Substitutions in an antibody Fv against a DUF4248 protein

The target was the DUF4248 domain-containing protein from a Porphyromonadaceae bacterium.

Target sequence: MKNDELPFRIRAYAFTELAQLYFIGSTPLMATKALGRWIHSTPGLRNALLAAGWRPYMKILPPKVVECFVDHLGAP

Starting Fv, numbered sequentially along each chain: VH: EVQLVQSGAEVKKPGASVKVSCKASGYTFTSYAISWVRQAPGQRLEWMGYIRPDGGSTKYNEKFTGRVTITRDTSASTAYMELSSLRSEDTAVYYCARAHVSDYDETLNGFDYWGQGTLVTVSS VL: DIQMTQSPSSLSASVGDRVTITCRASQDIDLDLNWYQQKPGKAPKLLLYYADYLESGVPSRFSGSGSGTDYTLTISSLQPEDFATYFCQQSDDGTSTFGGGTKVEIK

Folding the sequences together gives this model.
Amino acid sequence: MKNDELPFRIRAYAFTELAQLYFIGSTPLMATKALGRWIHSTPGLRNALLAAGWRPYMKILPPKVVECFVDHLGAP
Amino acid sequence: EVQLVQSGAEVKKPGASVKVSCKASGYTFTSYAISWVRQAPGQRLEWMGYIRPDGGSTKYNEKFTGRVTITRDTSASTAYMELSSLRSEDTAVYYCARAHVSDYDETLNGFDYWGQGTLVTVSS
Amino acid sequence: DIQMTQSPSSLSASVGDRVTITCRASQDIDLDLNWYQQKPGKAPKLLLYYADYLESGVPSRFSGSGSGTDYTLTISSLQPEDFATYFCQQSDDGTSTFGGGTKVEIK
Repeated sequence: MKNDELPFRIRAYAFTELAQLYFIGSTPLMATKALGRWIHSTPGLRNALLAAGWRPYMKILPPKVVECFVDHLGAP
Repeated sequence: EVQLVQSGAEVKKPGASVKVSCKASGYTFTSYAISWVRQAPGQRLEWMGYIRPDGGSTKYNEKFTGRVTITRDTSASTAYMELSSLRSEDTAVYYCARAHVSDYDETLNGFDYWGQGTLVTVSS
Repeated sequence: DIQMTQSPSSLSASVGDRVTITCRASQDIDLDLNWYQQKPGKAPKLLLYYADYLESGVPSRFSGSGSGTDYTLTISSLQPEDFATYFCQQSDDGTSTFGGGTKVEIK
């Protein structure tokens, strides 16, 4: 069953907030680790994020960084 | 620029206590944890504990159970580490370091800024 | 309690050499591994964090790799200022454990 209660919008997100949108049903800790591993293992995404000013452990993702996730992974 | 400036060297007798200060500047003190690490001569770095930026809760290495207390004065941007019941094997350089602790990841980020170190010598 | 085993404990090398240092964790630490350089009488200096992300101002000859339990620091072409002791650090379980260190000495 898809969860369509709220449409995804490009805006600032907490890293944990975005991670939970990509990894539905995960705890905050599991989702953040999963997204971190996904970035680490996906060179195109990783390089785009770094160019946009993202770094590991960054808590708040500005809209331009969130756009990089959407461009490479699709909207959650 | 971020700086962590520690109090000066101390010479103590066995059984005494020592309290080392760490004054932070160049960043928002309440946005980062302060971690304490010591290094005995020729030995590896040994993590002692940290104090979190939000609420000031602490976590300690069990090796030091009952002997270490980490506190802070946010109005002075200063953290403190007190080690009691000193023994000769507590002779070491004590460092404070800035750390970022994720609320959800529980990861201590890399310690990106360190104090200059405080030598504590315990001898009779 | 996560144990960190670092090897070798020391090595001798010449300027220009490629140097490789390893750390093994007693359990999966999920990339939460940092590398530090320490010179005598000085505080440690952060080189790499999250396994292979380079700290600002650190030369690109330093690189990291690994996952799970096994991690590596590589210096691609050793420089005179790189003779120092190197430590890994894990922080995955809300505590922190350092490796025993690797002293890199001039040959």

Every structure and binding outcome described here was predicted by computer, and none was measured.

1. With heavy tyrosine 104 changed to valine and light tyrosine 50 to isoleucine, the binder was predicted to rank below the starting design, our first template. Heavy Tyr104 had rested against target Thr16, and light Tyr50 against target Pro56 and Tyr57. Neither smaller replacement kept a steady contact. The pose shifted, and other light-chain contacts with target His40, Leu50 and Tyr57 disappeared.

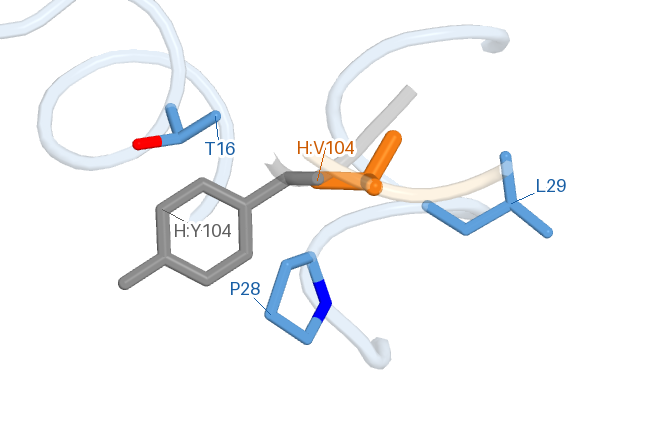
Heavy tyrosine 104 (gray) to valine (orange), with target Thr16, Pro28 and Leu29 (blue). These views use one predicted model apiece and draw its polar contacts as dashes; some don't hold up in repeat predictions, and the text doesn't count them.

2. The mutant taking heavy valine 101 to threonine and heavy tyrosine 104 to phenylalanine was predicted to associate about as readily as the template. Thr101 gained a backbone hydrogen bond to target Lys59, while the ring at 104 traded target Thr16 for Leu29 and Thr32. These new contacts brought no evident advantage, so the template stayed.

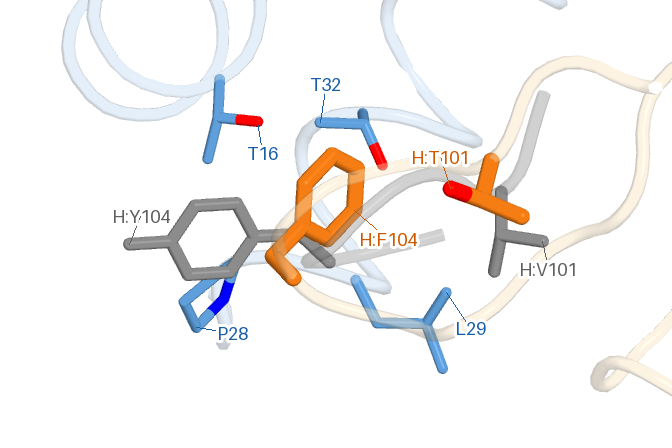
Heavy tyrosine 104 to phenylalanine and valine 101 to threonine, with target Thr16, Leu29 and Thr32.

3. Changing heavy glutamate 106 to tyrosine and heavy asparagine 109 to glycine was computed to benefit binding, and this mutant became the template. Position 106 had no steady contact before or after, and Gly109 only grazed target Tyr57, where Asn109 had packed. The contacts did not explain the gain.

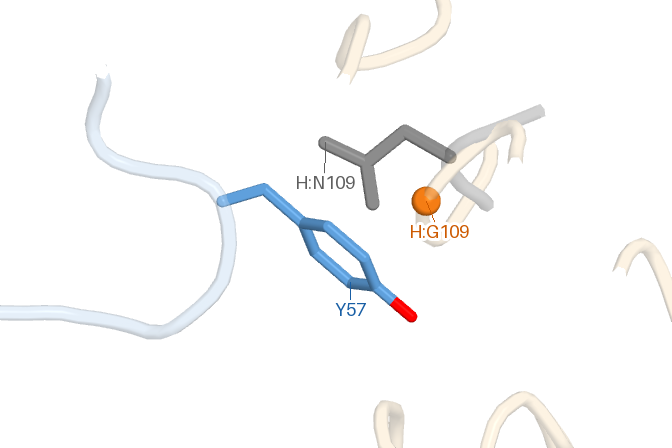
Heavy asparagine 109 to glycine, with target Tyr57.

4. With heavy glycine 109 changed to lysine and light aspartate 52 to asparagine, the binder ranked far below the template in the predictions. Light Asp52 had hydrogen-bonded to target His40 and held target Arg46 through a salt bridge and a backbone hydrogen bond. The mutant could not be placed reliably. Removing that negative charge, or crowding target Tyr57 with lysine, may have been responsible.

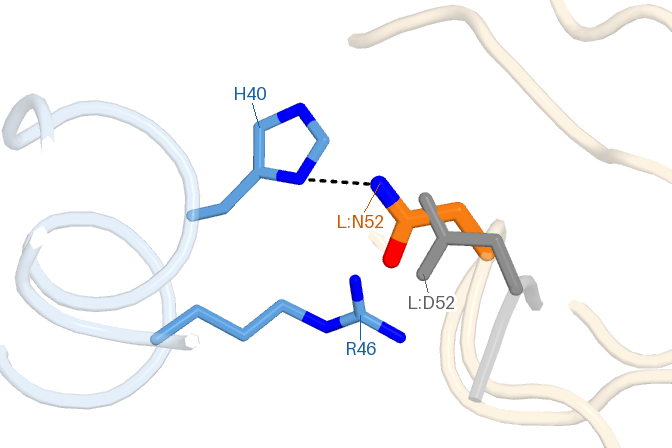
Light aspartate 52 to asparagine, with target His40 and Arg46.

5. The mutant taking heavy glycine 109 to aspartate and light tyrosine 49 to leucine was expected to associate far less readily than the template. Light Tyr49, a framework residue, had lain against target Pro56, and no dependable pose emerged after the substitutions. Aromatic rings stack well on proline, so leucine may have been a poor substitute, although the new charge near target Tyr57 was also suspect.

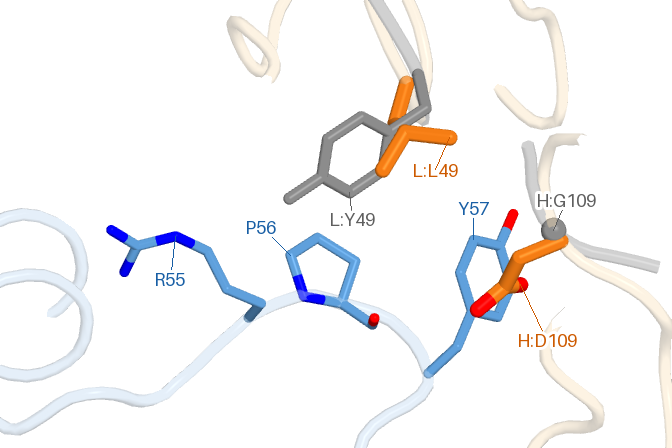
Light tyrosine 49 to leucine and heavy glycine 109 to aspartate, overlaid on the template's pose, with target Pro56 and Tyr57.

6. Changing heavy leucine 108 to isoleucine and light tyrosine 53 to phenylalanine was predicted to be detrimental relative to the template. Heavy Ile108 packed more fully against target Tyr57, and light Phe53 kept tyrosine's target partners, Arg46, Leu50, Trp54 and Pro56. However, light Asp52 lost its backbone hydrogen bond to target Arg46, suggesting that even conservative changes could disturb this patch.

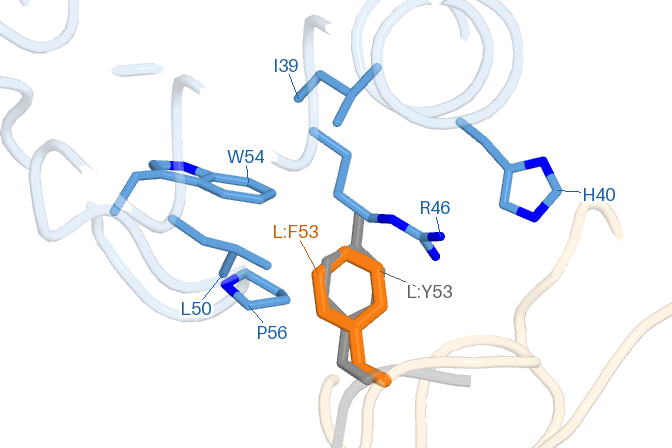
Light tyrosine 53 to phenylalanine, with target Arg46, Leu50, Trp54 and Pro56.

7. With heavy serine 102 changed to alanine and heavy tyrosine 104 to phenylalanine, the binder was predicted to rank alongside the template, which was retained. Position 102 lost a faint touch on target Lys59. Heavy Tyr104 had packed against target Thr16 and Pro28, whereas phenylalanine merely brushed Thr16. Those contacts apparently mattered little.

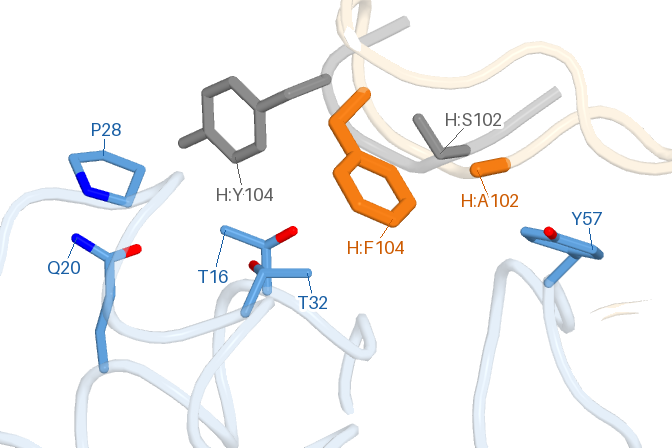
Heavy tyrosine 104 to phenylalanine and serine 102 to alanine, with target Thr16, Pro28 and Tyr57.

8. The mutant taking heavy valine 101 to isoleucine, light leucine 31 to phenylalanine and light tyrosine 53 to arginine was modelled as associating far less readily than the template. Its placement was uncertain. Previously, heavy Val101 had skimmed target Lys59, and light Leu31 had leaned on target His40. Arginine at light 53 would have brought positive charge beside target Arg46, a plausible problem that was not tested alone.

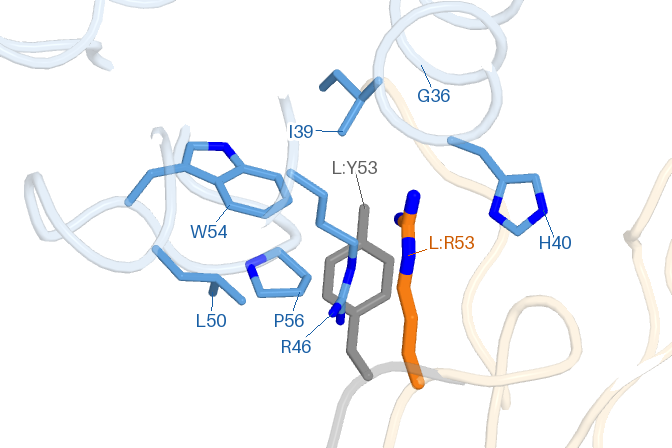
Light tyrosine 53 to arginine, with target His40, Arg46, Leu50 and Trp54.

9. Changing heavy tyrosine 104 to leucine, heavy glycine 110 to glutamate and light tyrosine 53 to leucine was computed to be strongly detrimental relative to the template. No trustworthy pose remained. Leucine may have failed to cover the target surface occupied by light Tyr53, or glutamate may have fitted poorly where heavy Gly110 had just reached target Tyr57. The effect of heavy Leu104 could not be separated.

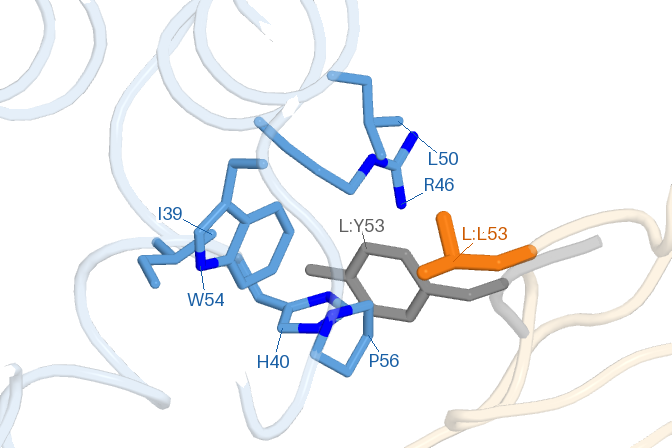
Light tyrosine 53 to leucine, with target Arg46, Leu50, Trp54 and Pro56.

10. With heavy tyrosine 104 changed to tryptophan, heavy threonine 107 to valine and light aspartate 30 to lysine, the binder's predicted rank fell below the template's. Heavy Trp104 moved onto target Thr32, and heavy 107 lost its contact with target Tyr57. Light Lys30 still touched target Lys33 but forfeited aspartate's salt bridges to Lys33 and Arg37. Reversing the charge beside this basic patch probably contributed.

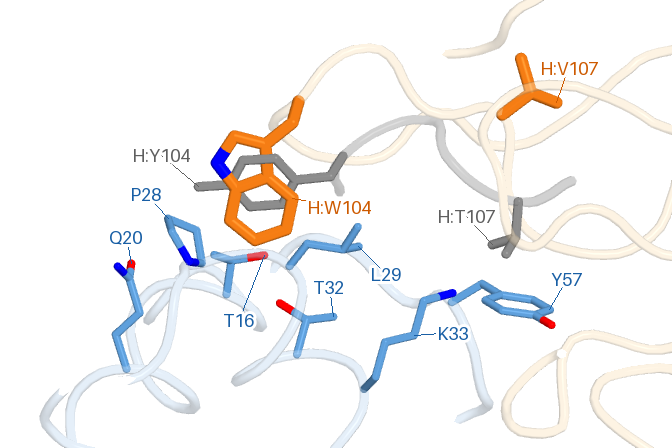
Heavy tyrosine 104 to tryptophan and threonine 107 to valine, with target Thr32 and Tyr57.

11. The light-chain mutant taking tyrosine 49 to arginine, tyrosine 50 to tryptophan and aspartate 52 to glutamate was predicted to associate far less readily than the template. Both tyrosines had pressed against target Pro56, with Tyr50 also reaching target Tyr57. Keeping a ring at 50 and an acid at 52 did not preserve a credible pose, perhaps because their sizes mattered or because Tyr49 was needed.

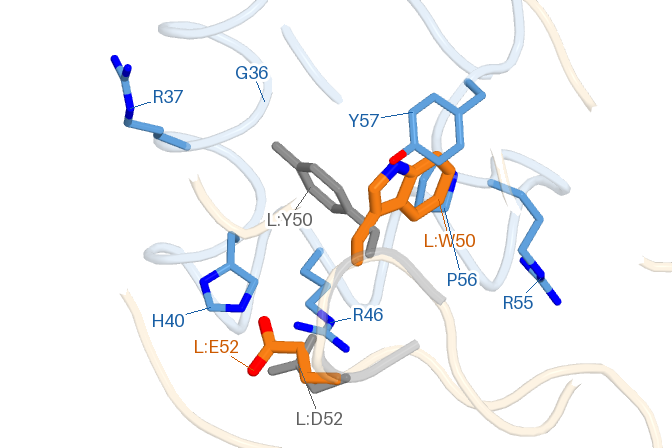
Light tyrosine 50 to tryptophan and aspartate 52 to glutamate, overlaid on the template's pose, with target His40, Arg46 and Pro56.

12. Changing heavy tyrosine 104 to arginine, heavy glycine 110 to proline and light aspartate 32 to leucine was predicted to benefit binding, and all three entered the template. Heavy Pro110 settled against target Tyr57, while heavy Arg104 kept only target Pro28. Light Leu32 gave up a salt bridge to target Lys33 and a hydrogen bond to target Tyr57. Light Asp30 also lost its bridge to Lys33, light Tyr50 its packing against Tyr57, and light Asp52 its hydrogen bond to target His40. Proline's packing and rigidity may have outweighed these losses, though no mutant isolated it.

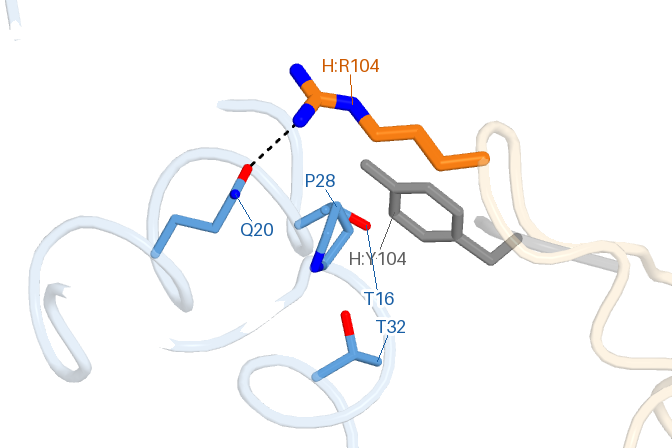
Heavy tyrosine 104 to arginine, with target Thr16, Gln20, Pro28 and Thr32.

13. With light tyrosine 49 changed to glutamate, tyrosine 50 to methionine and tyrosine 53 to valine, the binder was computed to rank far below the new template. All three rings had touched target Pro56, with Tyr49 also meeting target Tyr57 and Tyr50 meeting target Gly36. The mutant found no convincing orientation, consistent with the loss of a shared aromatic surface.

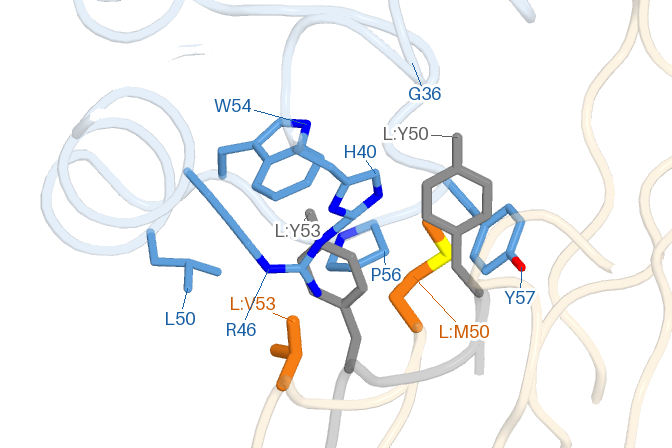
Light tyrosine 50 to methionine and tyrosine 53 to valine, with target Gly36, Trp54 and Pro56.

14. The mutant taking light tyrosine 49 to tryptophan and light tyrosine 50 to leucine was expected to associate far less readily than the template. Although light Tyr53 remained, the complex could not be modelled with confidence. A bulkier ring beside a branched aliphatic side chain presumably could not reproduce the tyrosines' fit around target Pro56.

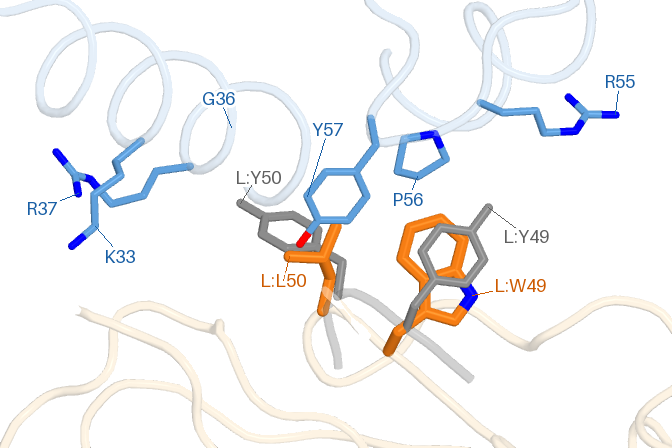
Light tyrosine 50 to leucine and tyrosine 49 to tryptophan, with target Gly36, Pro56 and Tyr57.

15. Changing heavy arginine 104 to leucine and heavy aspartate 105 to isoleucine was predicted to be beneficial, and this mutant replaced the template. Both old residues had contacted target Pro28. Leu104 still did, while Ile105 had no steady partner. Shedding charges beside a nonpolar proline may have lowered the cost of displacing water, but the contacts alone did not account for the gain.

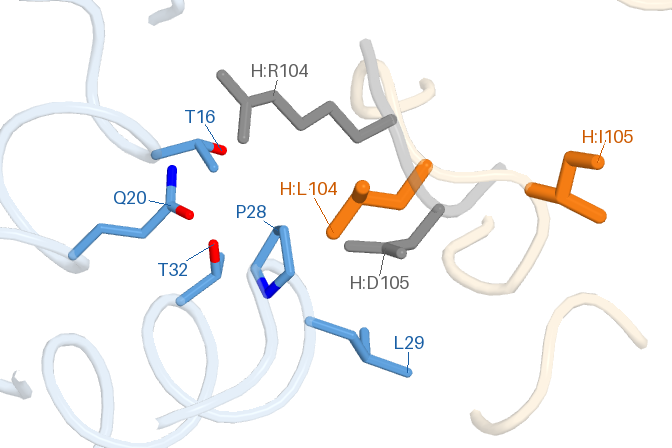
Heavy arginine 104 to leucine and aspartate 105 to isoleucine, with target Pro28 and Leu29.

16. With light tyrosine 49 changed to isoleucine, tyrosine 50 to glycine and tyrosine 53 to glutamate, the binder was predicted to rank far below the template. The rings around target Pro56 were gone, and no reliable pose appeared. Any attraction between glutamate and target Arg46 apparently could not replace their packing.

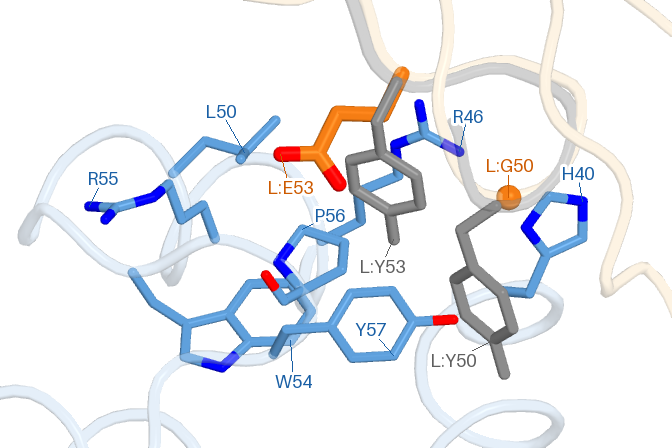
Light tyrosine 53 to glutamate and tyrosine 50 to glycine, overlaid on the template's pose, with target Arg46, Trp54 and Pro56.

The best design was mutant 15, carrying heavy Leu104, Ile105, Tyr106, Gly109 and Pro110, together with light Leu32. It ranked far above the start in the predictions, with a moderately confident interface.

Final sequence: VH: EVQLVQSGAEVKKPGASVKVSCKASGYTFTSYAISWVRQAPGQRLEWMGYIRPDGGSTKYNEKFTGRVTITRDTSASTAYMELSSLRSEDTAVYYCARAHVSDLIYTLGPFDYWGQGTLVTVSS VL: DIQMTQSPSSLSASVGDRVTITCRASQDIDLLLNWYQQKPGKAPKLLLYYADYLESGVPSRFSGSGSGTDYTLTISSLQPEDFATYFCQQSDDGTSTFGGGTKVEIK

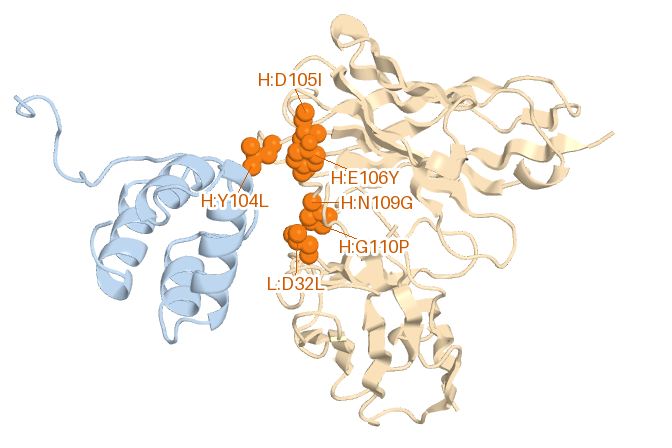
The final complex, with the target pale blue, the binder pale orange and side chains differing from the start as orange spheres.

The predictions favored keeping light Tyr49, Tyr50 and Tyr53 around target Pro56, with Tyr53 extending across target Arg46, Leu50 and Trp54. Every mutant altering these tyrosines fared worse, although none was changed alone. The preferred design also paired light Asp30, Asp52 and Asp92 with target Arg37, Arg46 and Lys33, respectively, and set light Leu31 against target His40. The acid at light 32 was dispensable.

The heavy CDR3 loop allowed more freedom. There the predictions favored combinations with glycine at 109, Pro110 joining His100 against target Tyr57, and Leu104 and Tyr106 meeting target Pro28 and Leu29, though 104 tolerated several side chains. They argued, tentatively because substitutions came in groups, against charges at heavy 109 or 110, against removing the acids at light 30 or 52, and most consistently against disturbing the three light-chain tyrosines.